Scientist: A loop phenylalanine stands out at this site on serine O-acetyltransferase from Alphaproteobacteria. The binder is a 73-residue minibinder.

Target: MILFGIEVPARLAIGPGLVIPHSNGIVIGAGAIGSDVTIYQGVTFGANLADFDFDMDQRPIVEDKVIVTAGAKVIGSVRLGTGAVIGANAVVLSDIPPNMLAVGIPAIARARSKV

Starting binder: SPAENLSPAQREQLREYKRMLLDLLDQVLADGDITESQYRRVRAEAEGIEDDPRALLPILKEIVRLVKENAAQ

This is the structural model for those sequences.
């Protein structure tokens, strides 16, 4: 399946309302994408090689209303919780709780303090 | 071992993973998170690995380790 010139896995479930402001350099190797997700340029979703079982169960799950900002890498069987925000160029290697901000390499979740 | 029984689809996933590692290396170099010598060493190692999950996993760990180590200096 081709979305905005981006190749995606044929079995990937994508909820309604996906927003891709700038499609350049996006790789979508996710296992599922929820509703109203926003994905910026240069974002990669990919499988984790720590387990030798590389099927769709070993790919990121992106819940509803998640925002993944430019250049972030989301790797492995991790869950991005509803409404989480992934900071630019962050490398996410573990689950991110709902409504948290994840930043850095490796990404660390923190409370979103913005109004 | 499970690595020796990889399907064609799983081998393609490993190649996608390797491309992600090389892109990550380029990104962390450009951002100043690792040195040029660290970049060249890790990139050469990664480029020499083909369809081997046991060899590729340490590369991600090394990149993360170098970024953390350099940030502590």
């Amino acid at each position: 399946m081709i979305l905005f010139g981006i190749e995606v896995p044929a079995r990937l479930a994508i909820g309604p309302g996906l927003v891709i402001p700038h499609s350049n350099g996006i790789v979508i190797g996710a296992g599922a994408i929820g509703s109203d997700v926003t994905i910026y340029q240069g974002v990669t979703f990919g499988a984790n090689l720590a387990d030798f079982d590389f099927d769709m169960d070993q790919r990121p799950i992106v819940e509803d209303k998640v925002i993944v900002t430019a250049g972030a890498k989301v790797i492995g069987s991790v869950r991005l919780g509803t409404g989480a925000v992934i900071g630019a160029n962050a490398v996410v290697l573990s689950d991110i709780p709902p409504n948290m901000l994840a930043v850095g390499i490796p990404a660390i979740a923190r409370a979103r303090s913005k109004v | 071992s499970p690595a020796e029984n990889l399907s064609p689809a799983q081998r393609e996933q490993l190649r996608e993973y390797k491309r992600m590692l090389l892109d990550l290396l380029d990104q962390v170099l450009a951002d100043g998170d690792i040195t040029e010598s660290q970049y060249r060493r890790v990139r050469a190692e990664a480029e020499g690995i083909e369809d081997d999950p046991r060899a590729l996993l340490p590369i991600l760990k090394e990149i993360v380790r170098l970024v953390k180590e350099n940030a502590a200096q």

Colleague: That is the target's Phe54, which meets Gln10 and Gln13 on the binder's first helix. Every structure and outcome here is computed, not measured.

Scientist: With that design as the reference, does P2L/Y17Q/L60F raise, lower or preserve binding?

Colleague: Lowers it, by prediction. Binder Tyr17 originally rests against target Ala47 and Leu49, but the mutant has no reliable pose to explain the loss.

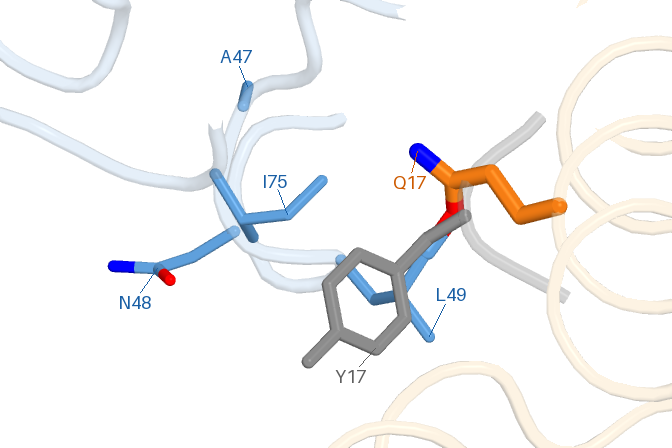
Y17Q near target Ala47 and Leu49, with the old side chain gray, the new orange and target residues blue. Here and below, any dashes link polar atoms that lie close in one sampled model; only those that persist from model to model count as bonds in the text.

Scientist: Does L6W/M20V/L57I hold the target more tightly?

Colleague: Seemingly not; its predicted grip loosens. Binder Met20 normally spans Thr44, Lys73 and Ile75 on the target's strands. Valine may be too short, though the mutant's placement is uncertain.

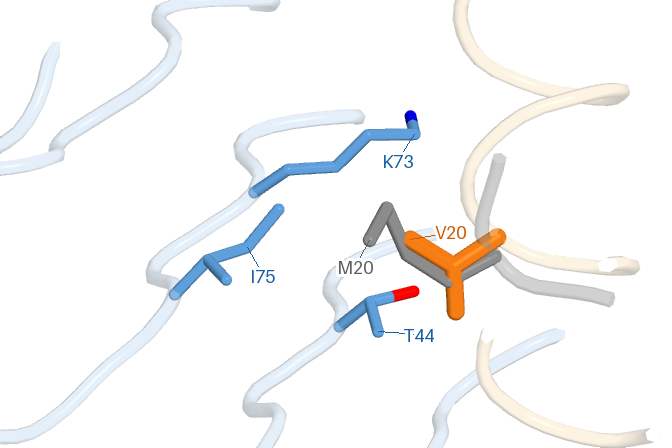
M20V beside target Thr44, Lys73 and Ile75.

Scientist: Tell me plainly whether P2L/L14Y/L24M helps or harms.

Colleague: Harms, as modelled. The mutations include the first helix's Leu24, a hydrophobic partner for target Val91, but no dependable pose shows what changes.

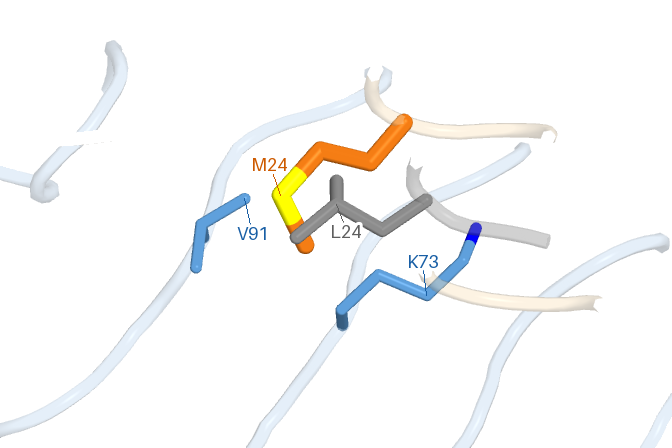
L24M beside target Lys73 and Val91.

Scientist: What does Y17N/L56V/L57Q do to binding?

Colleague: Roughly preserves it, in the prediction. Binder Asn17 trades ring packing for a hydrogen bond to target Ala47's backbone. On the third helix, Val56 loses target Leu49, while Gln57 leaves Ala50 to hydrogen-bond with Asn48. Polar contacts may offset lost packing.

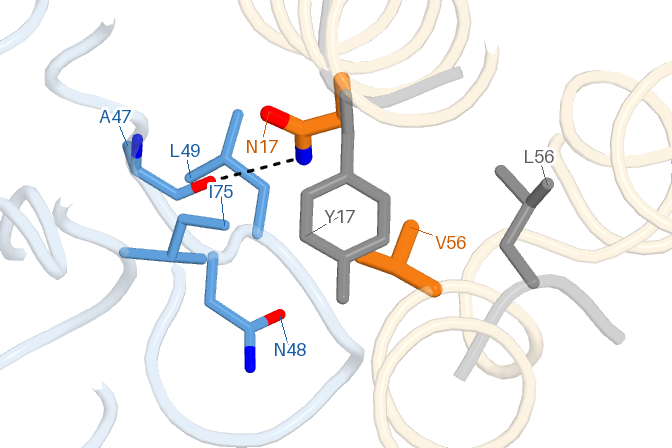
Y17N/L56V near target Ala47, Asn48 and Leu49.

Scientist: Is Q13E/L24I/Q27E a tighter binder?

Colleague: Seemingly not; its computed grip stays similar. Binder Glu13 swaps target Phe54 for a salt bridge with Arg59. Ile24 adds target Lys73, and Glu27 still hydrogen-bonds to target Asn89. However, binder Asp23 loses its salt bridge to Lys73, so the changes may cancel.

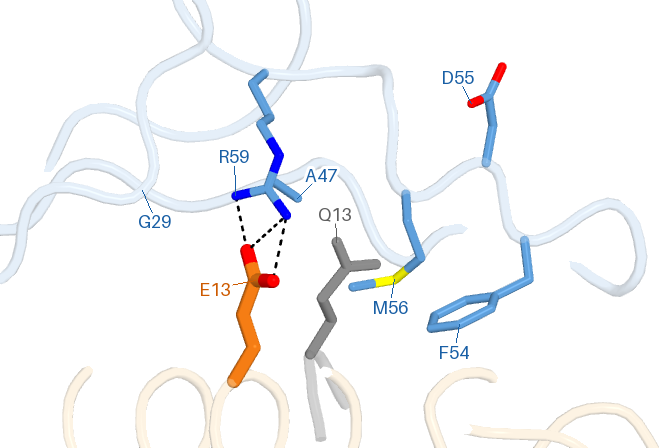
Q13E near target Phe54 and Arg59.

Scientist: Does L14S/Y17S/M20N help or harm?

Colleague: Harms greatly, by prediction. Three large first-helix side chains become small and polar, plausibly stripping the surface that covers target Leu49 and Ile75. No trustworthy pose emerges.

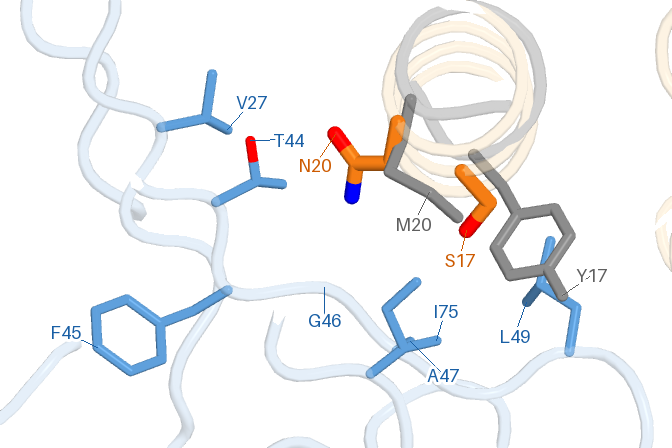
M20N/Y17S near target Thr44, Leu49 and Ile75.

Scientist: Where does A3L/M20H/R54P leave binding?

Colleague: Predicted lower, with an uncertain pose. Histidine may fit the target's strands less well than flexible methionine. Proline also removes the binder arginine lying against target Phe52 and could disturb the third helix.

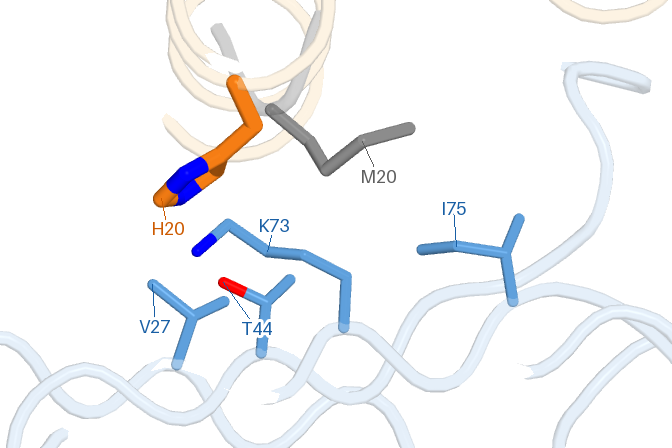
M20H beside target Thr44, Lys73 and Ile75.

Scientist: Does Y17H/Q27I/L57D tighten the hold?

Colleague: Seemingly not; the modelled hold is similar. Binder His17 keeps target Leu49 but loses Ala47, and Ile27 touches target Asn89 without the former hydrogen bond. Binder Asp57 and Leu60 both gain Leu49, perhaps compensating.

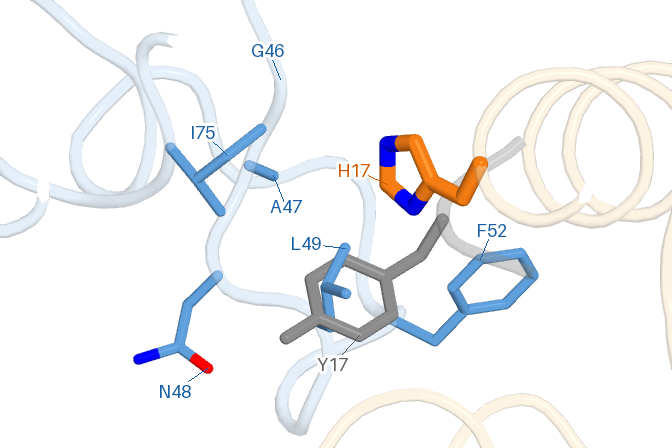
Y17H near target Ala47 and Leu49.

Scientist: Is D31N/L57I/L60A helpful or harmful?

Colleague: Very harmful, as computed. Binder Leu60 only grazes target Ile75 and Leu93, but alanine might leave a hollow there or in the binder's core. Without a credible pose, that is conjecture.

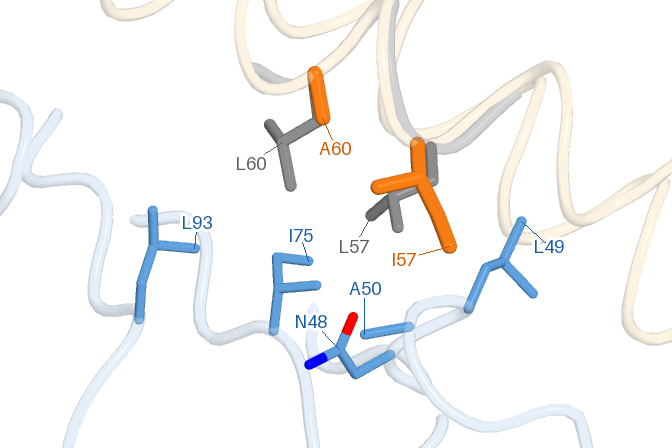
L57I/L60A laid onto the earlier pose, near target Ala50, Ile75 and Leu93.

Scientist: Does E12R/L14V/L57M raise, lower or preserve binding?

Colleague: Raises it, by prediction, making this the reference. On the first helix, previously unengaged position 12 forms a salt bridge with target Glu7, and Val14 packs against target Phe54, where leucine merely brushed Leu49. Met57 retains target Ala50. The gains apparently outweigh losing the bridge from binder Asp23 to Lys73.

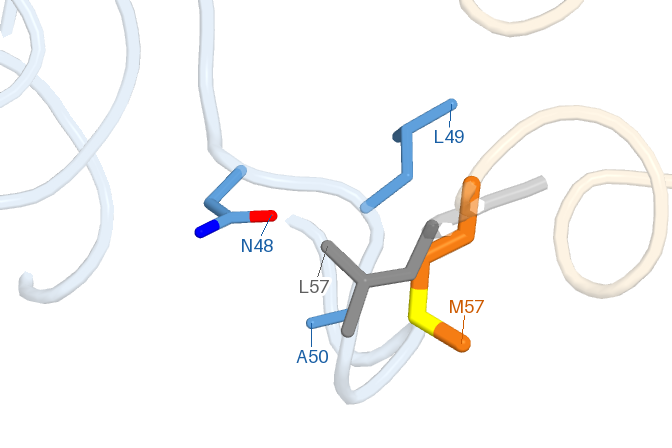
L57M beside target Asn48, Leu49 and Ala50.

Scientist: Does Y17K/M57G/V67I grip more tightly?

Colleague: Seemingly not; its predicted grip loosens sharply, leaving no reliable pose. Lysine puts a charge where tyrosine meets hydrophobic target Leu49, and glycine removes the side chain touching Ala50. Either could matter.

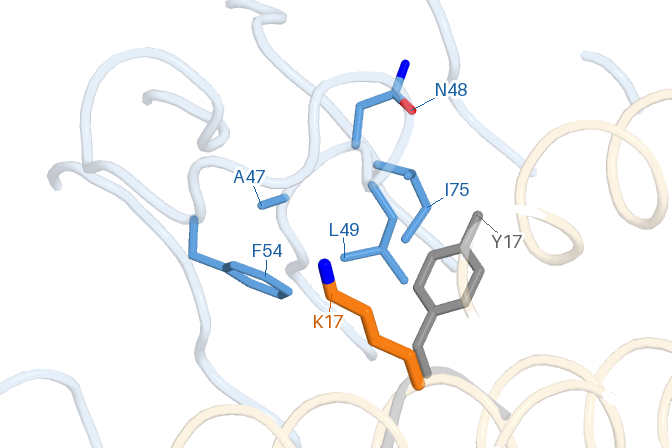
Y17K laid onto the earlier pose, near target Ala47 and Leu49.

Scientist: Plainly, does E16Y/P53K/V67S help or harm?

Colleague: Harms, as modelled. In the reference, the third helix's Pro53 and Val67 touch target Leu49 and Ile105. Polar replacements may suit those greasy partners poorly, but the mutant's pose is unresolved.

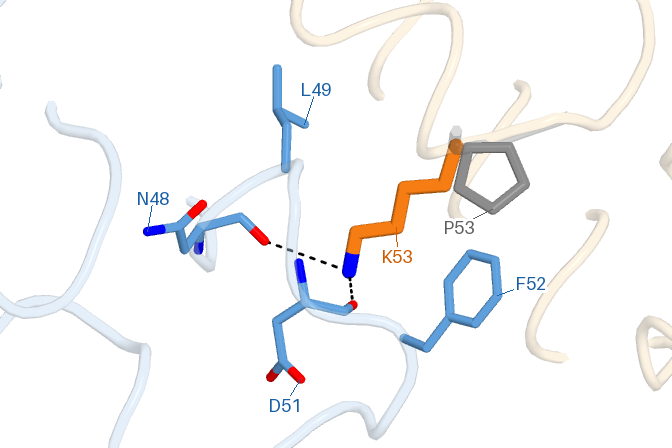
P53K near target Leu49 and Phe52.

Scientist: Which way does A55Q/M57L/I59T move binding?

Colleague: Far upward, by prediction, so it becomes the reference. Restored Leu57 meets target Leu49 instead of Ala50. Binder Leu56 also gains Leu49, while Tyr17 gains target Gly46 and a hydrogen bond to Ala47's backbone. Positions 55 and 59 have no lasting target contact before or after, so any effect is probably indirect.

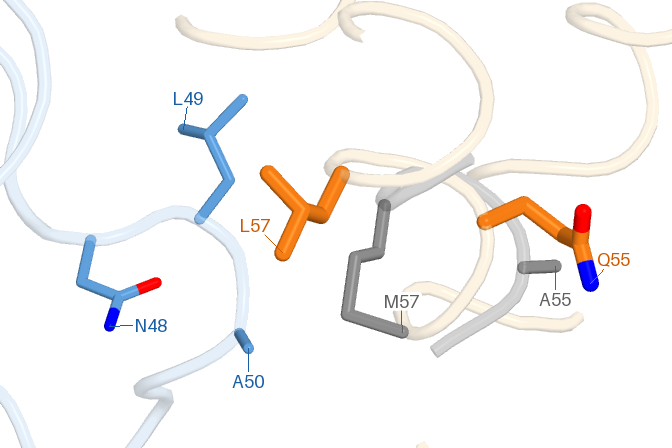
M57L/A55Q near target Leu49 and Ala50.

Scientist: Does L6A/E16Q/K68D hold on more tightly?

Colleague: Seemingly not; the computed grip loosens. Binder Ala6 loses leucine's light touch on target Phe52. Yet Gln16 removes a negative charge near target Glu7 and reaches Val27, and Asp68 keeps lysine's contact with target Pro106. The contacts explain little here.

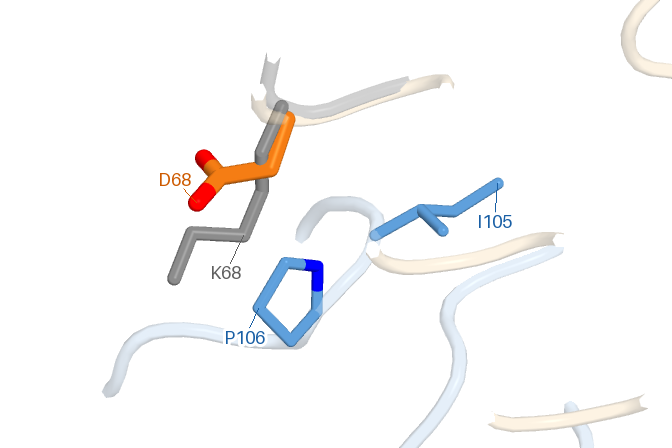
K68D beside target Ile105 and Pro106.

Scientist: Does M20F/V28A/K68E help or harm?

Colleague: Harms severely, by prediction. Binder Phe20 keeps target Lys73 but leaves Thr44 and Ile75 for Asn89 and Val91. The pose shifts: binder Tyr17 loses its Ala47 hydrogen bond, gaining one to Thr44, and Leu24 loses Val91. The rigid ring may be responsible, though it is not isolated.

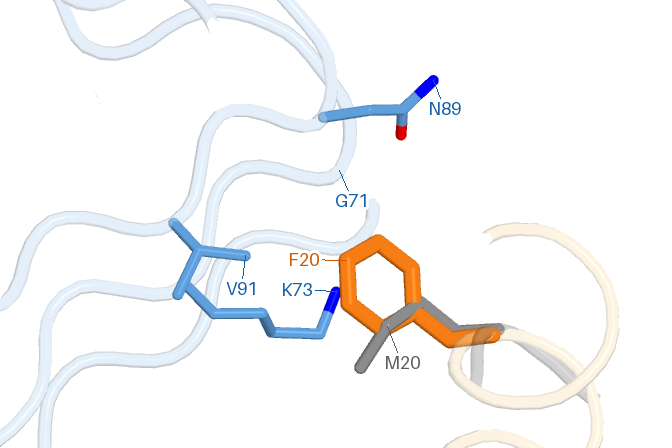
M20F near target Lys73, Asn89 and Val91, with the old binder laid onto the new pose.

Scientist: Does Q13E/E16G/Q27T raise, lower or preserve binding?

Colleague: Raises it, as modelled, and this becomes the reference. Binder Glu13 now bridges to target Arg59 while keeping Phe54. Gly16 removes the like charge near target Glu7 and perhaps makes room for Tyr17, which gains target Val27 and Thr44. Binder Thr27 only skims Asn89, and Leu57 and Leu60 lose Leu49. Q13E also appeared in a neutral mutant, so the credit belongs to the combination.

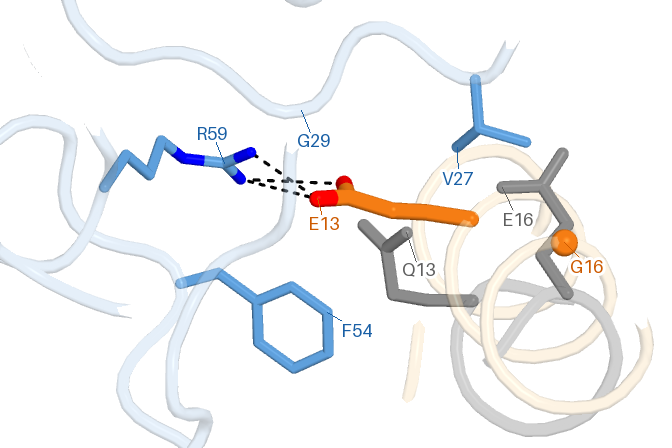
Q13E/E16G near target Val27, Phe54 and Arg59.

Scientist: Does P2E/L22Y/I49V bind more tightly?

Colleague: Seemingly not; its predicted grip loosens greatly. Binder Glu2 touches target Phe52 as proline does, and positions 22 and 49 make no sustained target contact either way. Still, binder Tyr17 loses Thr44 and Leu60 loses Leu93. Altered internal packing is one possible cause.

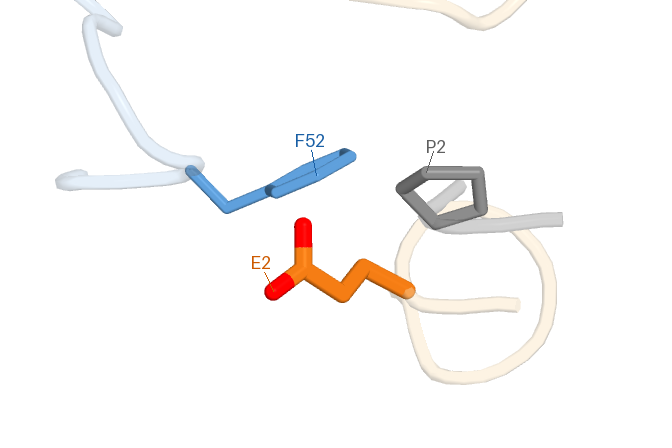
P2E beside target Phe52.

Scientist: Which design comes out best?

Colleague: The one carrying E12R/Q13E/L14V/E16G/Q27T/A55Q/I59T. It has a confident modelled interface and far better predicted binding than the start.

Final binder: SPAENLSPAQRREVRGYKRMLLDLLDTVLADGDITESQYRRVRAEAEGIEDDPRQLLPTLKEIVRLVKENAAQ

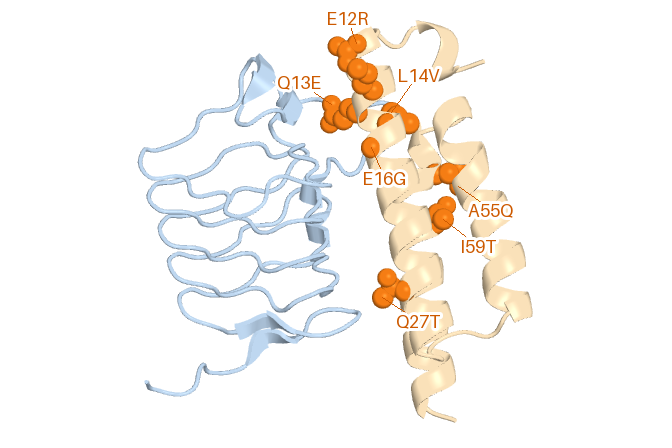
The final complex, with the target pale blue, the binder pale orange and side chains differing from the start as orange spheres.

Scientist: What does this target want from a binder?

Colleague: The predictions favor a hydrophobic centre with matched charges around it, though mutations always come in groups. Binder Tyr17 covers target Val27, Thr44, Gly46 and Leu49 and hydrogen-bonds to Ala47's backbone. Flexible Met20 spans Thr44, Lys73 and Ile75. Leucines at binder positions 24, 56 and 60 cover target Val91, Leu49 and Leu93, while Val64, Val67 and Lys68 meet target Ile105 and Pro106.

Target Phe54 takes aliphatic packing from binder Leu6 and Val14, and Phe52 from Pro2, Pro53 and Arg54. Target Glu7 suits a positive residue at binder position 12 with no acid at 16, and Arg59 suits an acid at 13.

The predictions argue against replacing Met20 or Leu60, or putting an acid at 68, since every such mutant fares worse. At 17, asparagine and histidine appear in neutral mutants, but glutamine, serine and lysine only in poorer ones. Even binder positions that make no target contact deserve care.